The target is protein adenylyltransferase.

Target sequence: MKRLEEIQEILRQKKPILREKFKVKEIGIFGSFVRGEEKDTSDLDILVELERPVGLIKFVGLQNYLSDELGEKVDLVTKSALKPRIKKNILSEVVYI

Starting nanobody sequence: QVQLVESGGGLVQAGGSLRLSCAASGFTFSGYVRRWYRQAPGKEREWVAAINGRGGNTYYADSVKGRFTISRDNAKNTVYLQMNSLKPEDTAVYYCNVRLKDNNRSGKDYWGQGTQVTVSA

In silico complex, binder last:
Amino acid sequence: MKRLEEIQEILRQKKPILREKFKVKEIGIFGSFVRGEEKDTSDLDILVELERPVGLIKFVGLQNYLSDELGEKVDLVTKSALKPRIKKNILSEVVYI
Amino acid sequence: QVQLVESGGGLVQAGGSLRLSCAASGFTFSGYVRRWYRQAPGKEREWVAAINGRGGNTYYADSVKGRFTISRDNAKNTVYLQMNSLKPEDTAVYYCNVRLKDNNRSGKDYWGQGTQVTVSA
Repeated sequence: MKRLEEIQEILRQKKPILREKFKVKEIGIFGSFVRGEEKDTSDLDILVELERPVGLIKFVGLQNYLSDELGEKVDLVTKSALKPRIKKNILSEVVYI
Repeated sequence: QVQLVESGGGLVQAGGSLRLSCAASGFTFSGYVRRWYRQAPGKEREWVAAINGRGGNTYYADSVKGRFTISRDNAKNTVYLQMNSLKPEDTAVYYCNVRLKDNNRSGKDYWGQGTQVTVSA
């Protein structure tokens, strides 16, 4: 199933809300959905950069918001949380909105 | 038990309109994202529109923005696609879709059998 265009469009339309309410500076999609390898069990991997560090409650709130809007289980990751070993590979494939 | 049935397809001249329906049964779908996809002969299935289950926010592919409107009637468990200003390139089989969660971990996609839309020049 090709969900990438739908996800990009939803995120593009929600970008003002993400910026204003959730302080999202940058947002992108990576992982199996970008590579066209997603399965029914795949999480939707989303990479964010926030204007400032946030606590766990706000981070989970953003993850839940995105999951509800997209109809997928979102695995939300910040750039700072990327392990050095995999960071280069993720950044080379990410599709920014 | 989960069943999606599309209807409303047909033959129409360019510039015309059609309204597709997707009646769902076997589950309550009010909290789920409902979608329309289409597939033209020899092409991959492509996303057309989505309606979010919570607030009813709507989203559209660039190729149909301004011409198509997705809507829902939760009492009838039915989703609609109003297609205006139809073009020959809109010719395709149109499918409705819902993705239901199973066991907290994964979604399972359910599809209807499709309804044919043919737009003549």

All structures and changes in binding described here are computed predictions, not experimental observations.

## Step 1: Arg35Val and Thr58Gln

Problem: In the binder's CDR1, Arg35 forms a salt bridge with target Glu6, close to the like-charged target Arg3. In CDR2, Thr58 grazes target Gln13. What do Arg35Val and Thr58Gln do together?

Solution: They are predicted to weaken binding greatly, so the starting design remains the running best. The variant has no reliable placement on the target. Losing the salt bridge is a plausible cause, but this step cannot separate the two mutations.

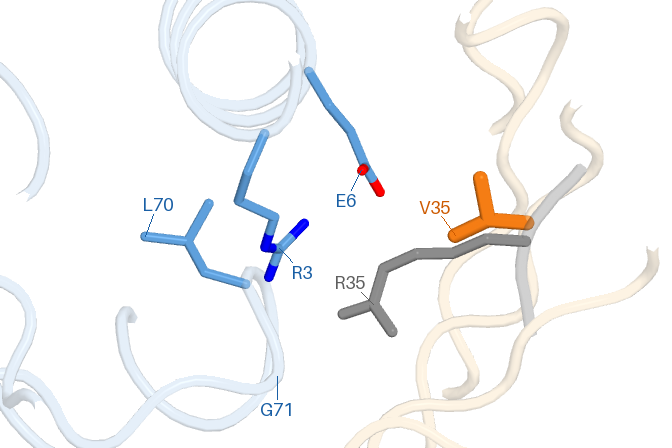
Arg35Val is shown with the old side chain gray, the new one orange, and target Arg3, Glu6, Leu70 and Gly71 blue. Each close-up shows one of several predicted models, with close polar atoms joined by dashes; the discussion ignores those that don't recur across predictions.

## Step 2: Lys101Phe

Problem: Binder Lys101, in CDR3, makes no lasting contact with the target. How does Lys101Phe fare?

Solution: The variant is more likely to bind, by the model, and becomes the running best. Phe101 rests against target Gly71 and Glu72. Glycine leaves its backbone exposed, probably offering a surface that suits a flat ring better than a flexible, charged chain.

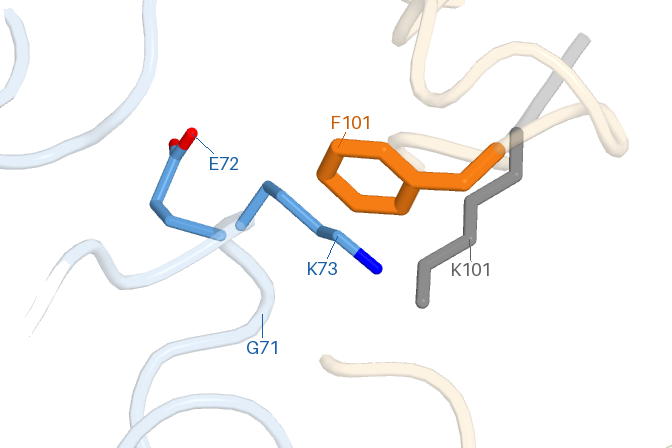
Lys101Phe is shown with target Gly71, Glu72 and Lys73.

## Step 3: Phe101Gln and Arg105Gly

Problem: In CDR3, Phe101 covers target Gly71 and Glu72, while Arg105 pairs with target Asp43 and lies against target Lys73. What follows from Phe101Gln with Arg105Gly?

Solution: Binding is predicted to weaken sharply, and neither mutation is kept. Gln101 only brushes target Glu72 and Lys73, and Gly105 hardly reaches Lys73. Both positions lose contacts, so either could be responsible.

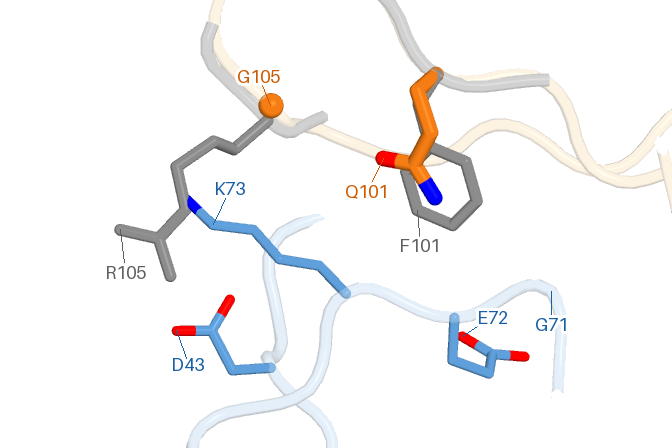
Phe101Gln and Arg105Gly appear with target Asp43, Gly71, Glu72 and Lys73.

## Step 4: Val33Ile

Problem: Binder Val33, in CDR1, sits against target Gly71. What does the extra carbon of Val33Ile do?

Solution: It is predicted to strengthen binding and joins the running best. Ile33 lightly touches target Glu6, Glu69, Leu70 and Gly71. Elsewhere, binder Asp62 and Asp109 gain contacts with target Glu5 and Met1 respectively, while binder Arg35 and Asn52 lose hydrogen bonds. The longer side chain may fill the space better, though these mixed changes do not settle the reason.

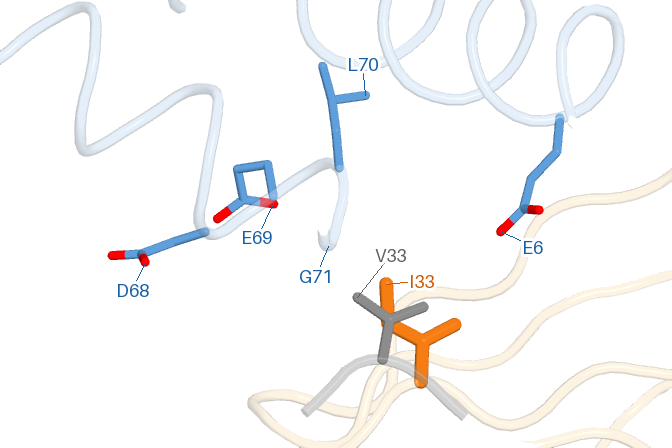
Val33Ile is shown with target Glu6, Glu69, Leu70 and Gly71.

## Step 5: Arg105Gly

Problem: Binder Arg105 now lies against target Lys73, without its earlier salt bridge. What happens with Arg105Gly alone?

Solution: Predicted binding is about the same, and the running best stands. Gly105 has no stable contact, and binder Arg99 loses its salt bridge to target Asp40. Arg105 seems dispensable, which points toward Phe101Gln as the trouble in step 3, although the background differs.

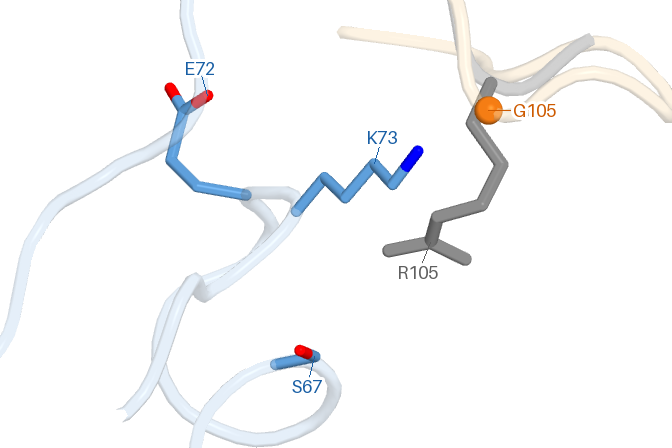
Arg105Gly appears with target Ser67, Glu72 and Lys73.

## Step 6: Ser106Thr

Problem: Binder Ser106, in CDR3, skims target Thr41. Does Ser106Thr make a difference?

Solution: By the model, the variant is about as likely to bind, so Ser106 stays. Threonine skims the same residue, and its added methyl group apparently finds little to engage.

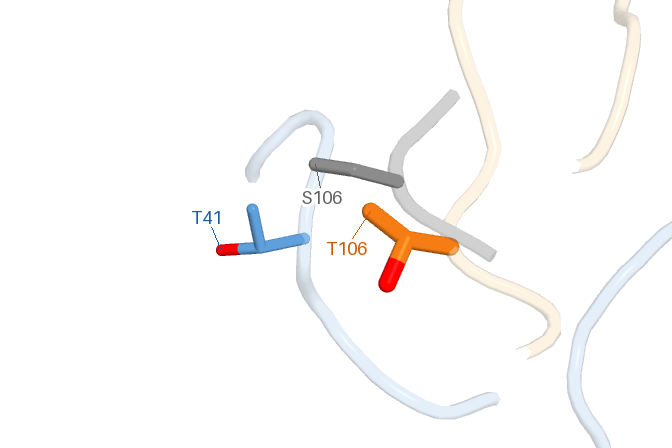
Ser106Thr is shown beside target Thr41.

## Step 7: Arg35Met

Problem: Binder Arg35 lies near both the opposite charge of target Glu6 and the like charge of target Arg3. What does the neutralizing mutation Arg35Met do?

Solution: It is predicted to weaken binding severely and is dropped. No dependable bound structure emerges. Methionine keeps much of arginine's length, so this result, with step 1, suggests that the salt bridge outweighs any repulsion.

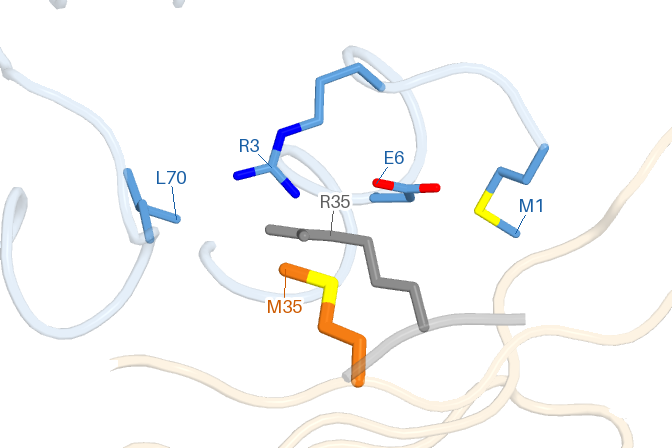
Arg35Met appears with target Met1, Arg3, Glu6 and Leu70.

## Step 8: Ile33Gly

Problem: Binder Ile33 makes light contact with target Glu6 and Glu69 through Gly71. What if Ile33Gly removes the side chain?

Solution: The design becomes far less likely to bind, by the model, and Ile33 stays. The variant cannot be placed with confidence. Glycine may leave a cavity or loosen CDR1.

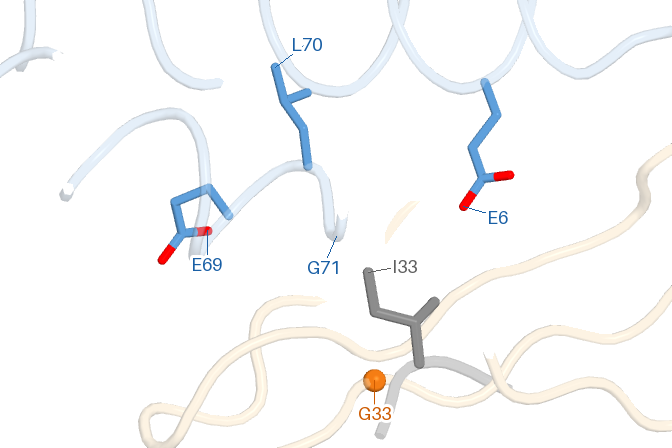
Ile33Gly is shown with target Glu6, Glu69, Leu70 and Gly71.

## Step 9: Tyr59Val

Problem: Binder Tyr59, in CDR2, lies along a target helix at Glu9, Ile10 and Gln13. How does Tyr59Val compare?

Solution: This mutation is predicted to weaken binding and is not kept. Valine still meets target Glu9 and Ile10 but loses Gln13, and binder Tyr37 loses its hydrogen bond to the backbone of target Lys2. The smaller side chain probably covers too little of the helix, and it lacks tyrosine's hydroxyl.

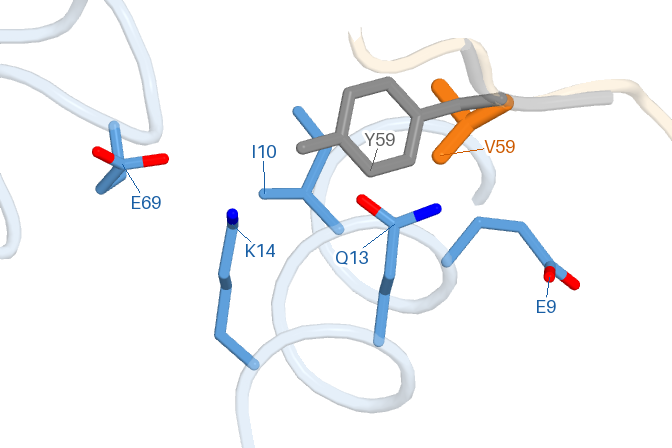
Tyr59Val appears with target Glu9, Ile10, Gln13, Lys14 and Glu69.

## Step 10: Tyr59Phe

Problem: Tyr59Phe keeps the binder ring that meets target Glu9, Ile10 and Gln13, but removes its hydroxyl. What is the effect?

Solution: Binding is predicted to weaken greatly, so Tyr59 remains. The model finds no convincing bound arrangement. Tyr59 hydrogen-bonds to target Glu69 in the starting design, hinting that the hydroxyl matters, but that bond is not evident in the running best. The contacts do not explain why phenylalanine fares worse than valine.

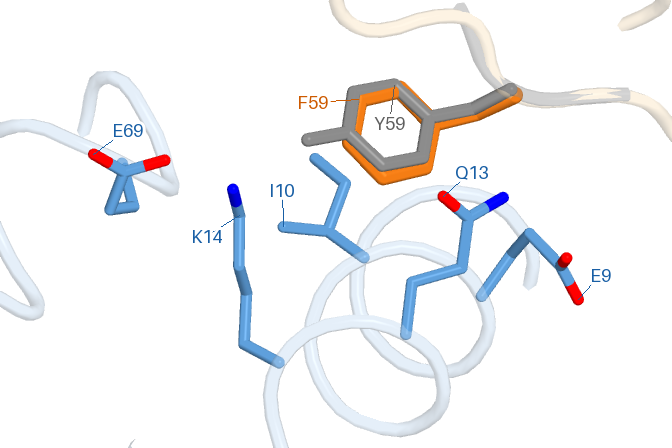
Tyr59Phe is overlaid on the earlier design's pose, with target Glu9, Ile10, Gln13, Lys14 and Glu69.

## Step 11: Asn97Phe

Problem: Binder Asn97, in CDR3, just reaches target Met1. What does Asn97Phe bring?

Solution: By the model, the variant is less likely to bind, and it is set aside. Phe97 grazes target Arg3 instead. Binder Asp109 loses contact with target Met1, and binder Ala50 with target Glu6, while nearby hydrogen bonds rearrange. The bulky ring may be displacing its neighbors.

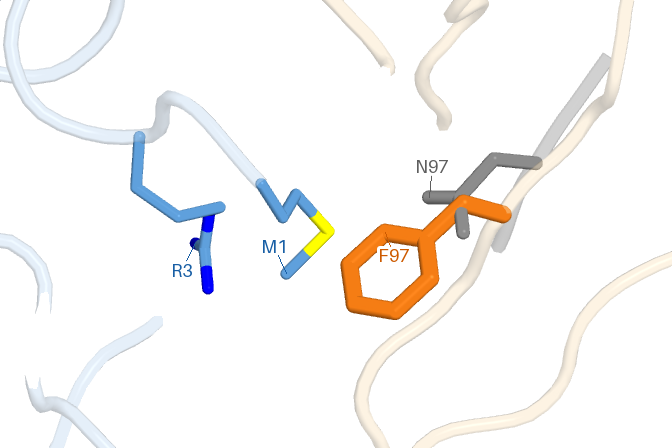
Asn97Phe is shown with target Met1 and Arg3.

## Step 12: Thr58Ser and Asn97Thr

Problem: Binder Thr58 makes a backbone hydrogen bond to target Gln13, and binder Asn97 brushes target Met1. How do Thr58Ser and Asn97Thr fare together?

Solution: The pair is predicted to strengthen binding, and both enter the running best. Ser58 only grazes Gln13, but Thr97 settles against Met1. Binder Arg35 and Asp109 also gain contacts with Met1, and binder Gly107 forms a backbone hydrogen bond with target Asp40. Binder Arg99 loses its bridge to Asp40, and binder Asp62 its bond to target Glu5. A closer fit around Met1 may explain the gain, though neither mutation is tested alone.

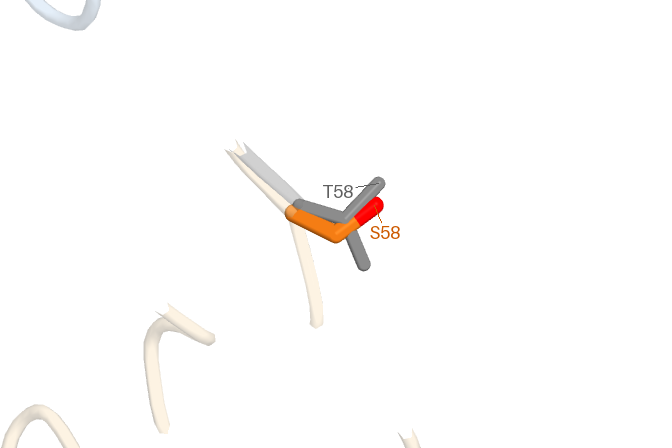
Thr58Ser is shown with no target residue near enough to draw.

## Step 13: Tyr59Phe

Problem: Binder Tyr59, now next to Ser58, still meets target Glu9, Ile10 and Gln13. What does Tyr59Phe do in this setting?

Solution: The variant is again far less likely to bind, by the model, and is discarded. It has no trustworthy placement, and the repeat supports a role for the hydroxyl.

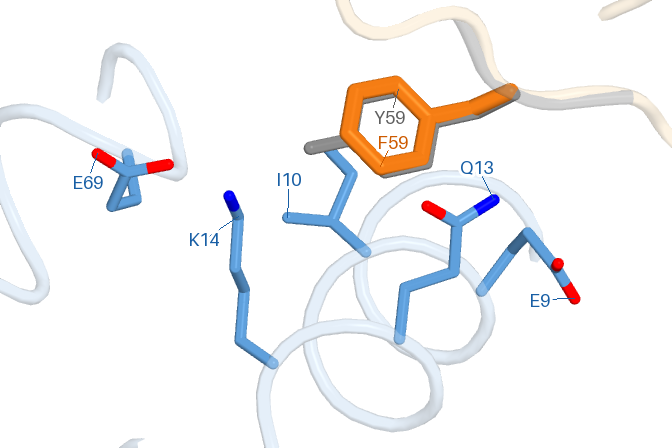
Tyr59Phe appears with target Glu9, Ile10, Gln13, Lys14 and Glu69.

## Step 14: Ile33Asn

Problem: Binder Ile33 now rests on target Leu70. What comes of Ile33Asn, which brings a polar side chain of similar size?

Solution: It is predicted to weaken binding, so isoleucine is retained. Asn33 hydrogen-bonds to the backbone of target Glu69, but binder Arg35 loses its packing against target Met1 and Arg3, and binder Tyr37 its bond to target Lys2. Together with the valine and glycine results, this suggests that position 33 favors nonpolar bulk.

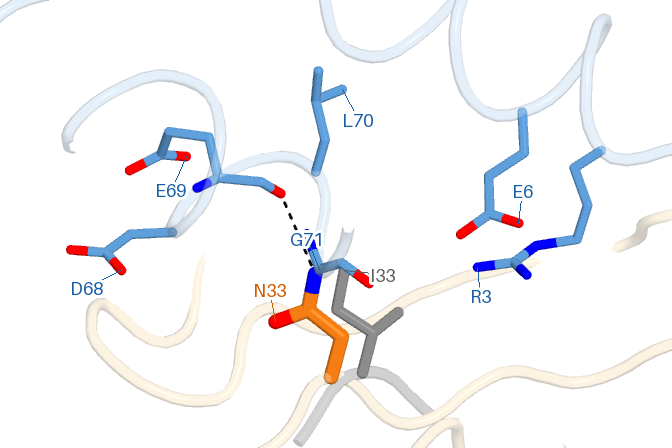
Ile33Asn is shown with target Arg3, Glu6, Glu69, Leu70 and Gly71.

## Step 15: Asn57Ser and Arg99Glu

Problem: In CDR2, Asn57 lightly touches target Lys14 and Glu69. In CDR3, Arg99 forms a salt bridge with target Glu72 and hydrogen-bonds to the backbone of target Asp40. What do Asn57Ser and Arg99Glu do?

Solution: Together they are predicted to weaken binding drastically, and neither is carried forward. No reliable complex is obtained. Placing glutamate near acidic target residues is the likelier cause, but Asn57Ser may contribute.

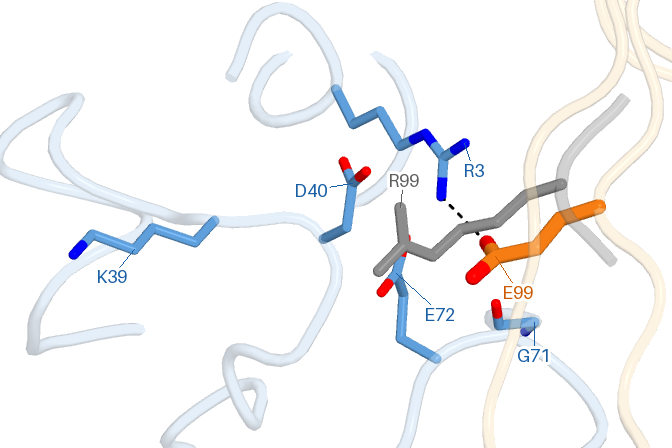
Arg99Glu appears with target Arg3, Lys39, Asp40, Gly71 and Glu72.

## Step 16: Phe101Asn and Asn104Gly

Problem: In CDR3, Phe101 lies on target Gly71 and Glu72, while Asn104 has no persistent contact. What results from Phe101Asn with Asn104Gly?

Solution: By the model, binding becomes much less likely, and the running best is unchanged. Neither new residue holds a target contact, and the contacts that binder Arg35, Gly107 and Asp109 gain in step 12 disappear. Loss of the ring would fit steps 2 and 3, though glycine could also loosen the loop.

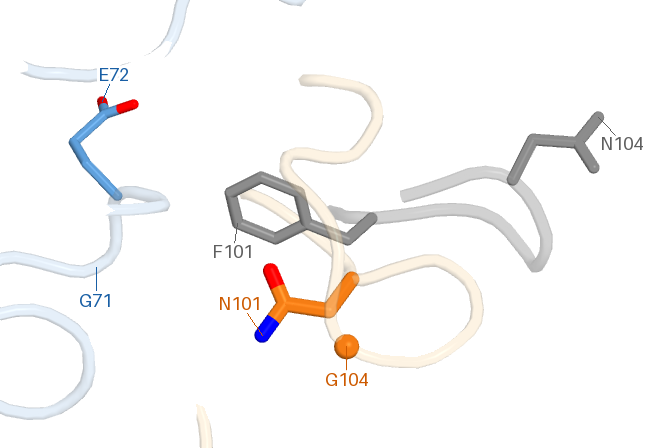
Phe101Asn and Asn104Gly are shown with target Gly71 and Glu72.

## What the predictions favor

The overall best design comes from step 12 and carries Val33Ile, Thr58Ser, Asn97Thr and Lys101Phe. By the model, it is far more likely to bind than the starting design, and its interface is predicted with moderate confidence.

Final sequence: QVQLVESGGGLVQAGGSLRLSCAASGFTFSGYIRRWYRQAPGKEREWVAAINGRGGNSYYADSVKGRFTISRDNAKNTVYLQMNSLKPEDTAVYYCTVRLFDNNRSGKDYWGQGTQVTVSA

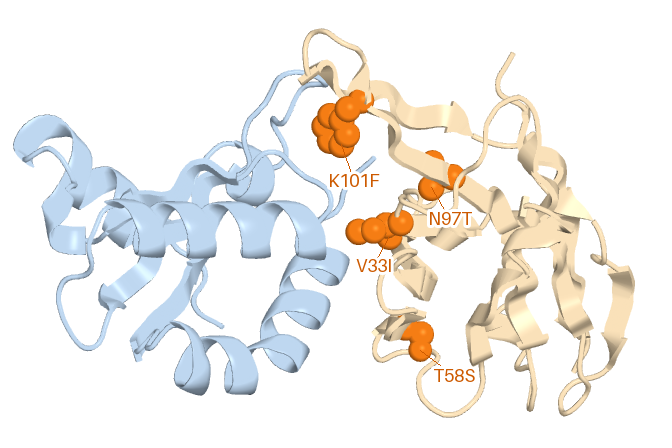
The final complex shows the target in pale blue and the binder in pale orange, with side chains that differ from the start as orange spheres.

The predictions favor a binder with arginine at 35 facing target Glu6 and, less certainly, arginine at 99 facing target Glu72. They favor nonpolar packing on the target's Leu70 to Glu72 stretch, from isoleucine at 33 and an aromatic ring at 101. Binder position 59 does best as tyrosine, hydroxyl included, along the target helix. A compact threonine at 97, tested only with serine at 58, appears to suit target Met1. Binder framework residues Tyr37, Trp47 and Trp111 also line the interface but are untested, while positions 105 and 106 tolerate the single mutations tried.

The predictions argue against removing or reversing the positive charges at 35 and 99, making 33 tiny or polar, replacing Tyr59 even with phenylalanine, putting a bulky ring at 97, or trading the ring at 101 for an amide.